Designing a minibinder against the XerC 1 recombinase domain

The target is the Tyr recombinase domain of tyrosine recombinase XerC 1 from Ralstonia nicotianae.

Target sequence: RLPKALSVEQAVALMEQLPGDDPEAVRDRAVNELFYSCGLRLSELVGLDLRHAQAGDYASASWLDLEAREVTVLGKGNKRRTVPVGSKAAEALAAWLAVRPQLAQPDAAPEDAHALFLSARGKRLAQRQIQTRMKRNAIAAGVPADVHPHVLRHSFATHMLQSSGDLRAVQELLGHASIASTQVYTSLDFQHLAKIYD

Starting binder sequence: SSRELLLAALSFIDQRLQEHEPSEETERMYDLIVEILQIMLAGDSPEARAEIARLARRLDRLYRRVFLGEDDDDDDDEEEEEERRRRRR

Backbone model:
């Protein structure tokens, strides 16, 4: 079943109630905070390097710049984009970077050595590992067990829109839920709004 | 302002998506909303505005198809988009 966005309280519970100070718990908190702060796809998050590296045959596809509070991700069509990192995510990432050396391996392959997030064995964290741990951590936090990375991505969108716009005023102006969808959409003239934004 | 109106439209669509049964189309609409928001957060430039406008037009086509049942009425736009892709090759 495809999940829906979390409430703000559920998202906070998931991120703040991760157990313990062990490196994997600190990592998992940073992973969740980054999804929620930036709206990244799962594939984009696992592809992040500690920093932009270009050495020998290795070149980073995507990377964190924590001092700038940004991530640069390689997206569809080989286009890179830079997304700001919120203050809570930056704090969680700093905490993770402080303990990451405990999992790093001295003879790691370049892909693993440069990876932002590491598994317990010092390898680039895999998508399946994130999905499995997120489900377990959600259960432990009392949040619905069907939480997946794209639920946090959807939550990013919903919460960003709630905080940046007056949704009540728009709904009242357009006669929100009591008006047929066709009537509301016709009033907005989305194609015209998109052209004006140009 | 046009930025405020765009955010209001995105907010409206997001609310409709939360009430709609999940599907491949609703996931694509979420992807477009997220991408537009990411570009807006990264800064304001003529290039960013052009990309946002392109994504908003695609979002509009999906909204009309999923929520308004206008799928067949958008054939010309789909054909034009496919033709652009073929010309790039």
């Amino acid at each position: 079943r495809l999940p829906k966005a979390l409430s703000v309280e559920q998202a906070v519970a998931l991120m703040e109630q991760l157990p313990g100070d062990d490196p994997e718990a600190v990592r998992d908190r940073a992973v969740n905070e980054l999804f929620y702060s930036c709206g990244l796809r799962l594939s984009e998050l696992v592809g992040l390097d500690l920093r932009h590296a270009q050495a020998g045959d290795y070149a980073s596809a995507s990377w964190l710049d924590l001092e700038a509070r940004e991530v640069t991700v390689l997206g569809k069509g080989n286009k890179r984009r830079t997304v700001p990192v919120g203050s809570k995510a930056a704090e969680a990432l700093a905490a993770w970077l402080a303990v990451r050396p405990q999992l790093a391996q001295p003879d790691a392959a370049p892909e693993d050595a440069h990876a932002l997030f590491l598994s317990a064995r010092g390898k680039r964290l895999a998508q399946r590992q994130i999905q499995t741990r997120m489900k377990r951590n959600a259960i432990a936090a009392g949040v619905p067990a069907d939480v997946h990375p794209h639920v946090l991505r959807h939550s990013f969108a919903t919460h960003m829109l709630q905080s940046s716009g007056d949704l009540r005023a728009v709904q009242e102006l357009l006669g929100h839920a009591s008006i047929a969808s066709t009537q509301v959409y016709t009033s907005l003239d989305f194609q015209h709004l998109a052209k004006i934004y140009d | 302002s046009s930025r405020e109106l765009l955010l209001a439209a995105l907010s409206f669509i997001d609310q409709r998506l939360q009430e709609h049964e999940p599907s491949e189309e609703t996931e694509r609409m979420y992807d477009l909303i997220v991408e537009i928001l990411q570009i807006m957060l990264a800064g304001d430039s003529p290039e960013a505005r052009a990309e946002i406008a392109r994504l908003a037009r695609r979002l509009d086509r999906l909204y009309r198809r999923v929520f308004l049942g206008e799928d067949d009425d958008d054939d010309d736009d789909e054909e034009e988009e496919e033709e652009r892709r073929r010309r790039r090759r």

All structures and binding effects here are model predictions, so experiments could show something different.

(1) The first mutant of the starting binder is Q18E+Q38E+A53Q, and the takeaway is that predicted binding deteriorates sharply. The mutant cannot be placed reliably on the target. Originally, Q38 in binder helix 2 hydrogen-bonds to target R81 and the backbone of C38 and G39, and lies against V83 and F156. Glutamate cannot donate hydrogen bonds as glutamine does, which may matter here. Binder Q18 and A53 only graze the target, but their changes could also contribute. The starting design remains the current lead.

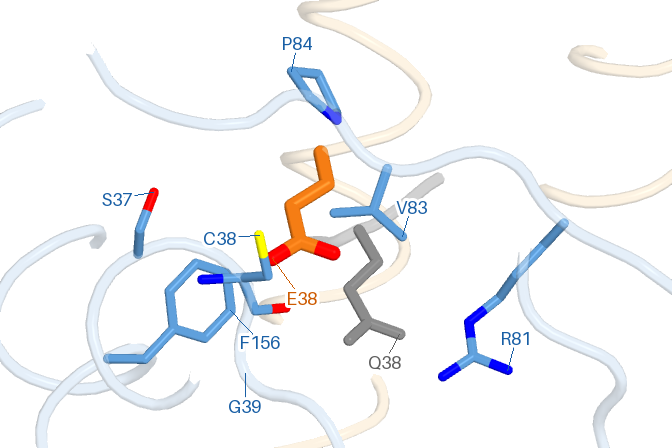
Q38E overlaid on the earlier pose near target C38, G39, R81 and F156, with the old side chain gray, the new one orange and target residues blue. Throughout, dashed lines are the polar contacts of just the one model drawn; the text counts only contacts that most of the models share.

(2) Mutant S2A+Y30L+D31Q behaves in the model as a severely compromised binder, with no dependable docking position. In the lead, binder S2 touches target I196, while in helix 2, Y30 rests on target H154 and D31 forms salt bridges with target R41 and R153. Removing the charge that pairs with two arginines is a plausible cause, as is losing the aromatic ring. The lead stands.

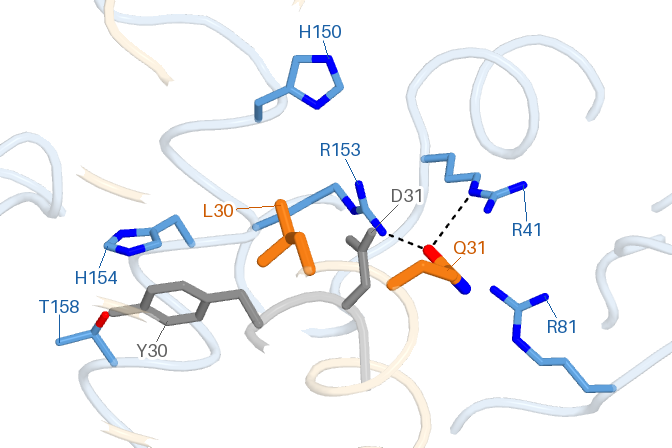
D31Q and Y30L beside target R41, R153 and H154.

(3) For Y30W, predicted affinity improves over the current lead. Tyrosine at this helix 2 position touches target H154, whereas tryptophan reaches both H154 and K4. Binder H20 and P22, in the loop before the helix, also gain contacts with target K4. The larger ring probably covers this patch more fully. As the only substitution, Y30W earns the credit, and it is carried forward.

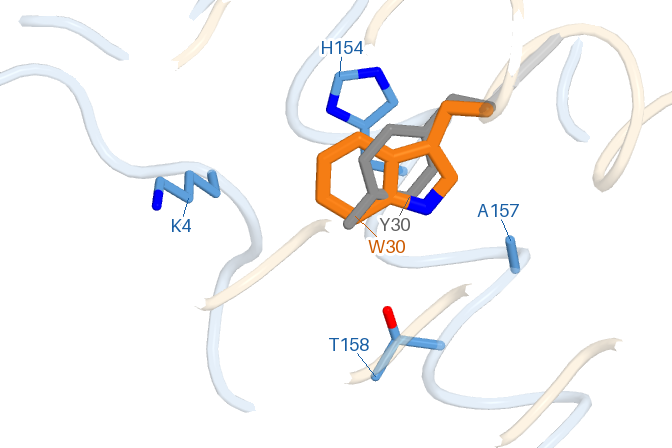
Y30W with target K4, H154, A157 and T158.

(4) There is reason to expect that R3S+E4Y+P22D makes binding stronger. In the loop between binder helices 1 and 2, D22 turns proline's simple contact with target K4 into a salt bridge. Near the binder's N terminus, position 3 loses a backbone hydrogen bond to target Y197, and position 4 has no lasting contact before or after. The new charge pair is an attractive explanation, but the binder also repositions and no substitution is tested alone. All three join the lead.

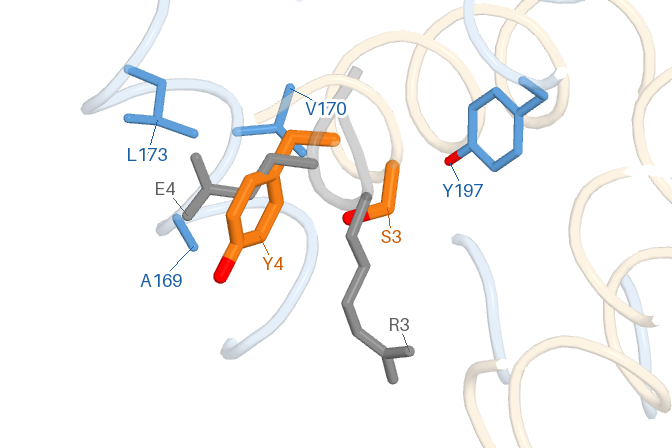
E4Y and R3S near target A169, V170, L173 and Y197.

(5) When L10V+I52L+A56P is introduced, predicted binding is weakened. V10 in binder helix 1 still meets target L161. In helix 3, L52 newly reaches target A180 and V184, and P56 reaches L188. However, the binder moves and its E35 loses a salt bridge to target R41. Proline disrupts helical hydrogen bonding and may distort helix 3, offsetting the added contacts. None of the three is kept.

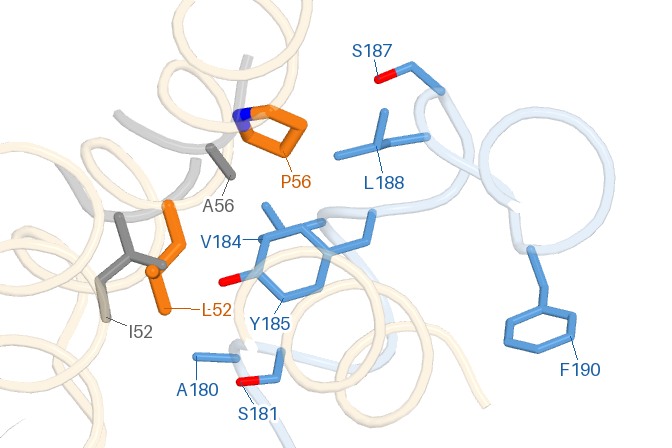
I52L and A56P near target A180, V184 and L188.

(6) The takeaway for L6R+L10K+R57N is a steep fall in predicted binding. In binder helix 1, R6 gains a hydrogen bond to the backbone of target G165, while K10 leaves target L161 for Q162. The binder settles differently, and its D14 loses its hold on target T158 and L161. N57, like the arginine before it, has no stable partner. A charged lysine may be a poor replacement for leucine beside nonpolar L161. The lead is unchanged.

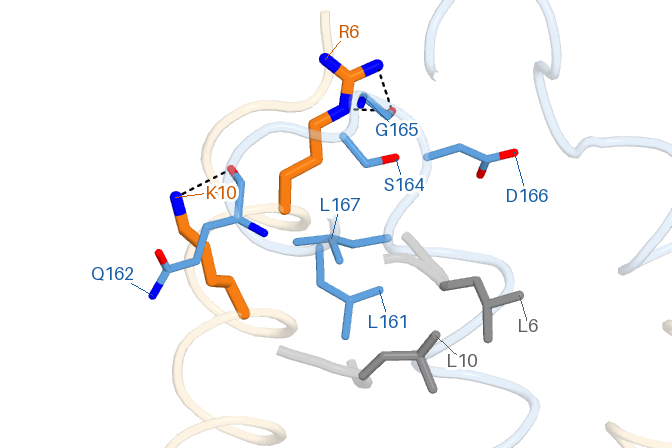
L6R and L10K near target L161, Q162 and G165, with the old binder overlaid on the new pose.

(7) Mutant W30R+V34Q+R64H is modelled as a much poorer binder, and no trustworthy complex emerges. In the lead's helix 2, W30 lies on target H154 and V34 nestles among target G39, R153 and F156; binder R64 makes no lasting contact. Arginine at 30 would bring positive charge near target K4, and glutamine at 34 would put a longer, polar group in a snug site. Either could be responsible, and the mutant is dropped.

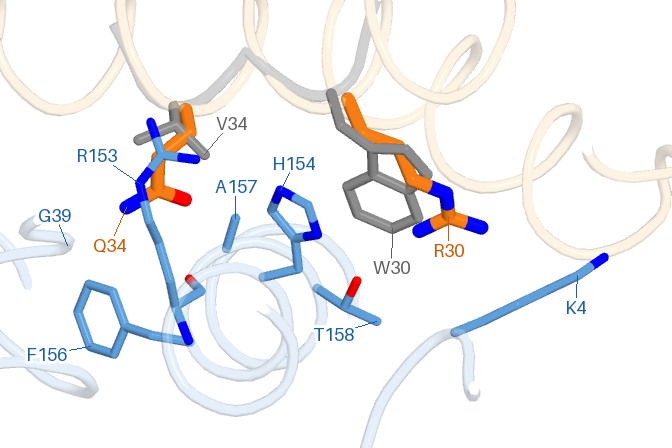
V34Q and W30R among target K4, G39, R153, H154 and F156.

(8) For D60G, computed affinity declines from the current lead. D60 in binder helix 3 has no steady partner at this stage, and glycine only brushes target F190. The binder moves, bringing its L6 against target Y197. The contacts do not explain the decline, although glycine's flexibility may loosen the helix. D60 stays.

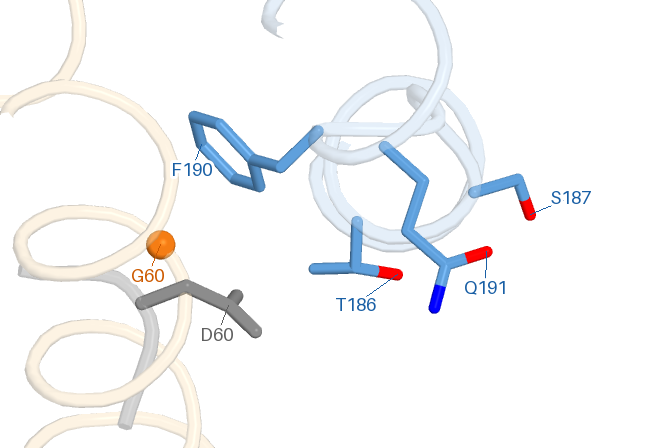
D60G near target T186, S187, F190 and Q191.

(9) We can expect L17N+E35L+A50R to make binding far weaker. The model finds no convincing placement for this mutant. In the lead, E35 in binder helix 2 forms a salt bridge with target R41, which leucine cannot do. Binder L17 only skims target K4, and A50 has no regular contact. The missing charge pair is the most visible suspect, though effects on the binder's own fold are also possible. The lead stands.

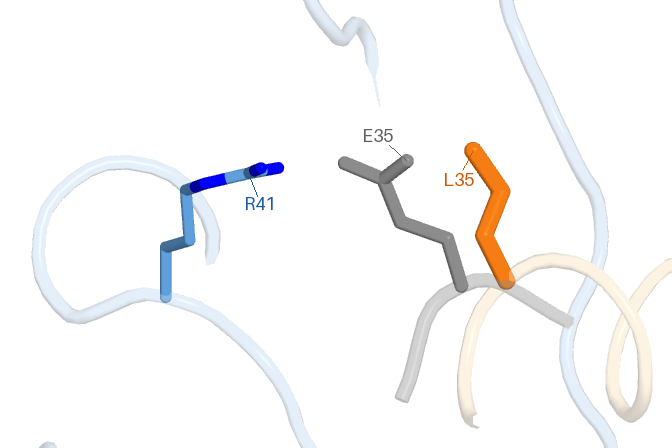
E35L beside target R41, with the mutant overlaid on the earlier pose.

(10) With F12Y+E27D+E35Q in the lead, modelled binding is weakened. Y12 in binder helix 1 gains contacts with target V170 and L174. In helix 2, however, D27 loses glutamate's hydrogen bond to target H154, and Q35 loses the salt bridge to target R41. These chemically mild changes suggest that reach matters at 27 and charge at 35, though their effects are not separated. The mutant is set aside.

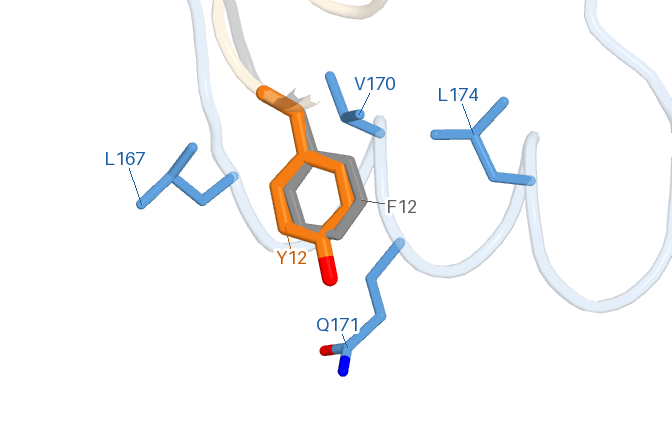
F12Y near target V170 and L174, with the old binder overlaid on the new pose.

(11) The takeaway for R57A is that predicted binding holds about steady. The arginine in binder helix 3 has no persistent target contact, and alanine just grazes target A180. The long, charged side chain thus appears dispensable. With no clear gain, the lead keeps R57 at this step.

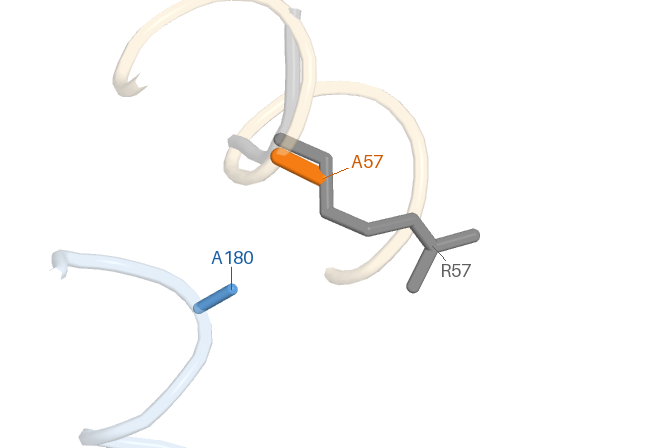
R57A near target A180, with the old binder overlaid on the new pose.

(12) Mutant S1Q behaves in the model as roughly equivalent to the current lead. Neither serine nor glutamine at the binder's N-terminal tip engages the target consistently, which fits the lack of effect. S1 is retained.

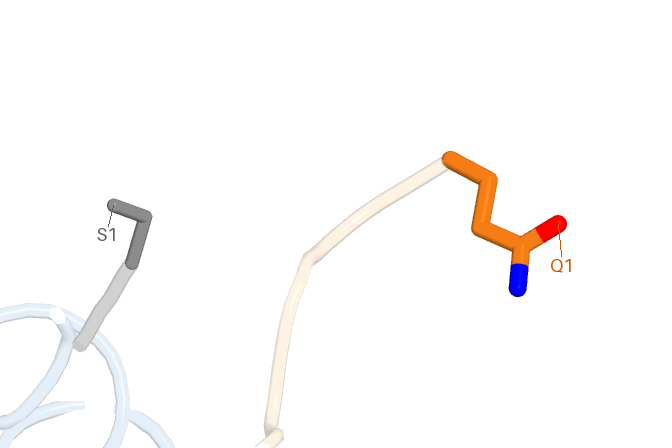
S1Q with the old binder overlaid on the new pose and no target residue close enough to draw.

(13) For L10K+F12L+A53N, predicted affinity drops far below the current lead. K10 still touches target L161, and binder positions 12 and 53 lack stable contacts before and after. The binder rearranges, its M40 meets target L188, and its D14 again loses target T158 and L161. Both mutants containing L10K share this loss, which points to the lysine without isolating it. Nothing is carried forward.

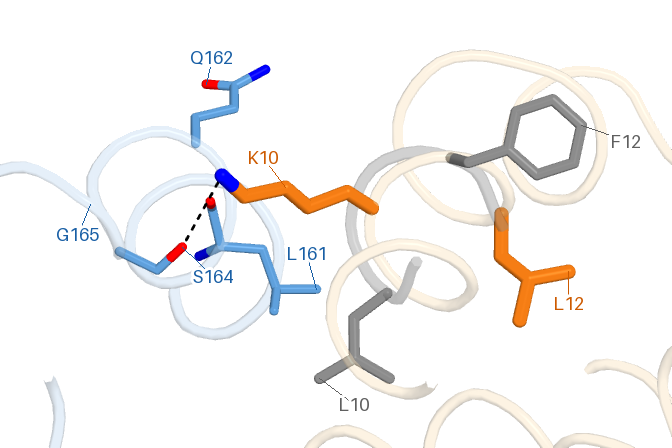
F12L and L10K near target L161 and Q162, with the old binder overlaid on the new pose.

(14) There is reason to expect that S3R+Y4E+W30Y makes binding weaker. These reversions leave P22D as the only difference from the start. Binder positions 3 and 4 have no lasting contacts in either form, and Y30 still meets target H154 as the binder shifts. The outcome agrees with the earlier predicted advantage of tryptophan, although the N-terminal changes may contribute. The lead keeps S3, Y4 and W30.

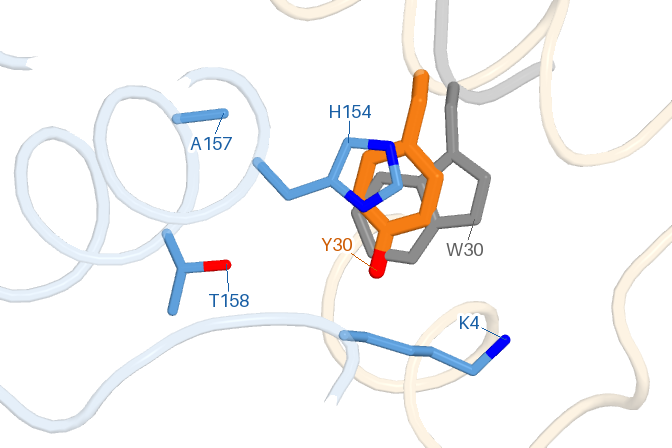
W30Y with target K4, H154, A157 and T158.

(15) When L7H+L37F+I52R is introduced, predicted binding is greatly weakened. L37 in binder helix 2 sits against target F156, A157, M160 and L161; phenylalanine loses A157, and the binder is displaced. In helix 1, H7 gains a hydrogen bond to the backbone of target M160, while R52 in helix 3 only skims target Y185 and L188. The rigid ring at 37 may fit this hydrophobic patch less well than leucine. The lead is unchanged.

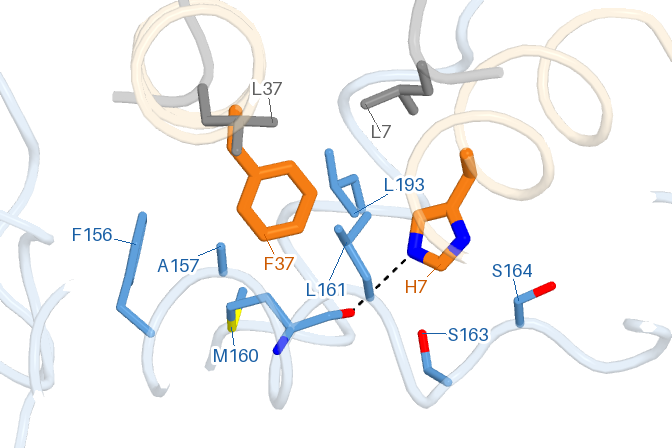
L37F and L7H among target F156, A157, M160, L161 and S164.

(16) The takeaway for D14L+R57A+R58K is that predicted binding improves. In binder helix 1, D14 hydrogen-bonds to target T158 and touches L161; leucine gives these up for nonpolar contact with A157 and T158. The backbones of binder L5 and L6 gain hydrogen bonds to target D189, and binder L7 settles against target L161. R57A alone made little difference, and position 58 has no steady contact. D14L is therefore the likeliest contributor, perhaps by removing a charge from a largely nonpolar patch, though it is not tested alone. All three enter the lead.

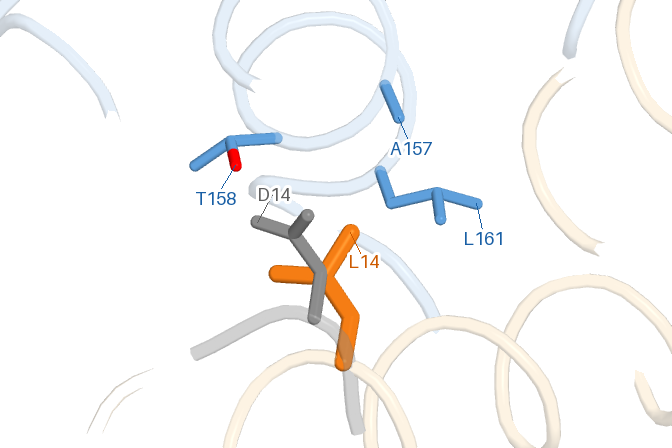
D14L beside target A157, T158 and L161, with the old binder overlaid on the new pose.

(17) Mutant E27S+A53G+L59P is predicted to be a badly compromised binder. S27 loses the hydrogen bond to target H154. In binder helix 3, G53 loses alanine's contact and backbone hydrogen bond with target Y185, and P59 loses leucine's contact with target I179. The binder also changes position. Glycine and proline both tend to destabilize helices, so damage to the fold may compound these losses. The lead stands.

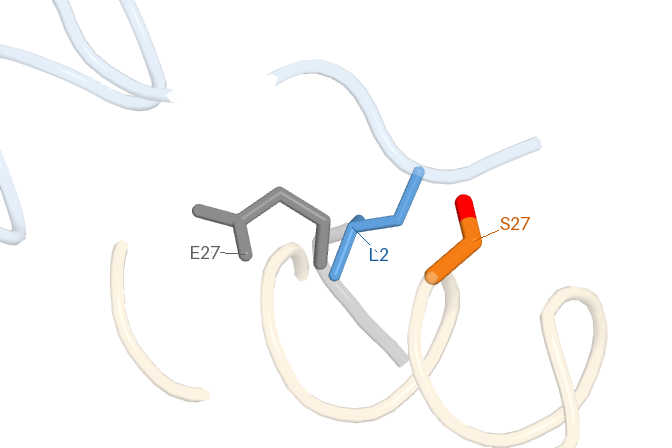
E27S near target L2, with the old binder overlaid on the new pose.

(18) For L5F+Q15I+L37F, computed affinity declines steeply from the current lead. F37 keeps target F156, A157 and L161 but trades L193 for M160. In binder helix 1, F5 still touches target V184, and position 15 remains marginal. As the binder moves, its positions 5 and 6 lose their backbone hydrogen bonds to target D189, and its Y4 leaves target L188 and H192. L37F again accompanies a displaced binder, suggesting that extra bulk is unwelcome, though L5F could also contribute. The mutant is dropped.

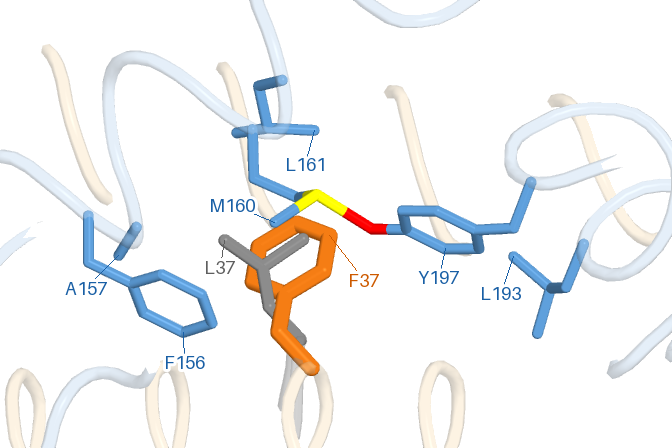
L37F among target F156, A157, M160, L161 and L193.

The best design overall is mutant 16, which carries R3S+E4Y+D14L+P22D+W30 in place of Y30, together with R57A+R58K. It is predicted to bind far better than the start, with a confidently modelled interface.

Final binder sequence: SSSYLLLAALSFILQRLQEHEDSEETERMWDLIVEILQIMLAGDSPEARAEIARLAAKLDRLYRRVFLGEDDDDDDDEEEEEERRRRRR

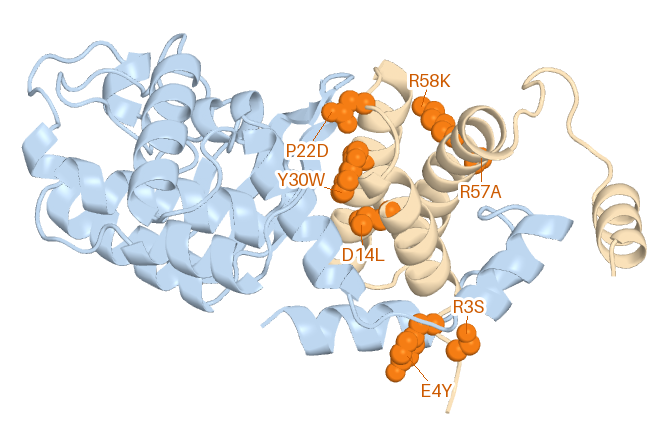
The whole final complex, with the target pale blue, the binder pale orange and side chains that differ from the start as orange spheres.

The predictions favor an interface built around binder helix 2. It uses a large aromatic, W30, against target H154 and K4, a compact V34 by target G39 and F156, and aliphatic L37 and L41 on the hydrophobic surface around target F156 and L193. Its polar partners are Q38 for target C38, G39 and R81, E27 for target H154, and acidic D31 and E35 for target R41, with D31 also pairing with R153. In the preceding loop, D22 supplies an acid for target K4.

On binder helix 1, the predictions favor leucines at 7, 10 and 14 facing target A157, T158 and L161, with the start of the helix hydrogen-bonding to target D189. Helix 3 adds contacts with target I179 and Y185, while binder positions 1 and 57 tolerate the changes tried. The models argue against lysine at 10, phenylalanine at 37, removing or shortening helix 2's polar partners, and glycine or proline within helix 3. Most of these cautions come from combined substitutions, so they are firmer as a pattern than for any single residue.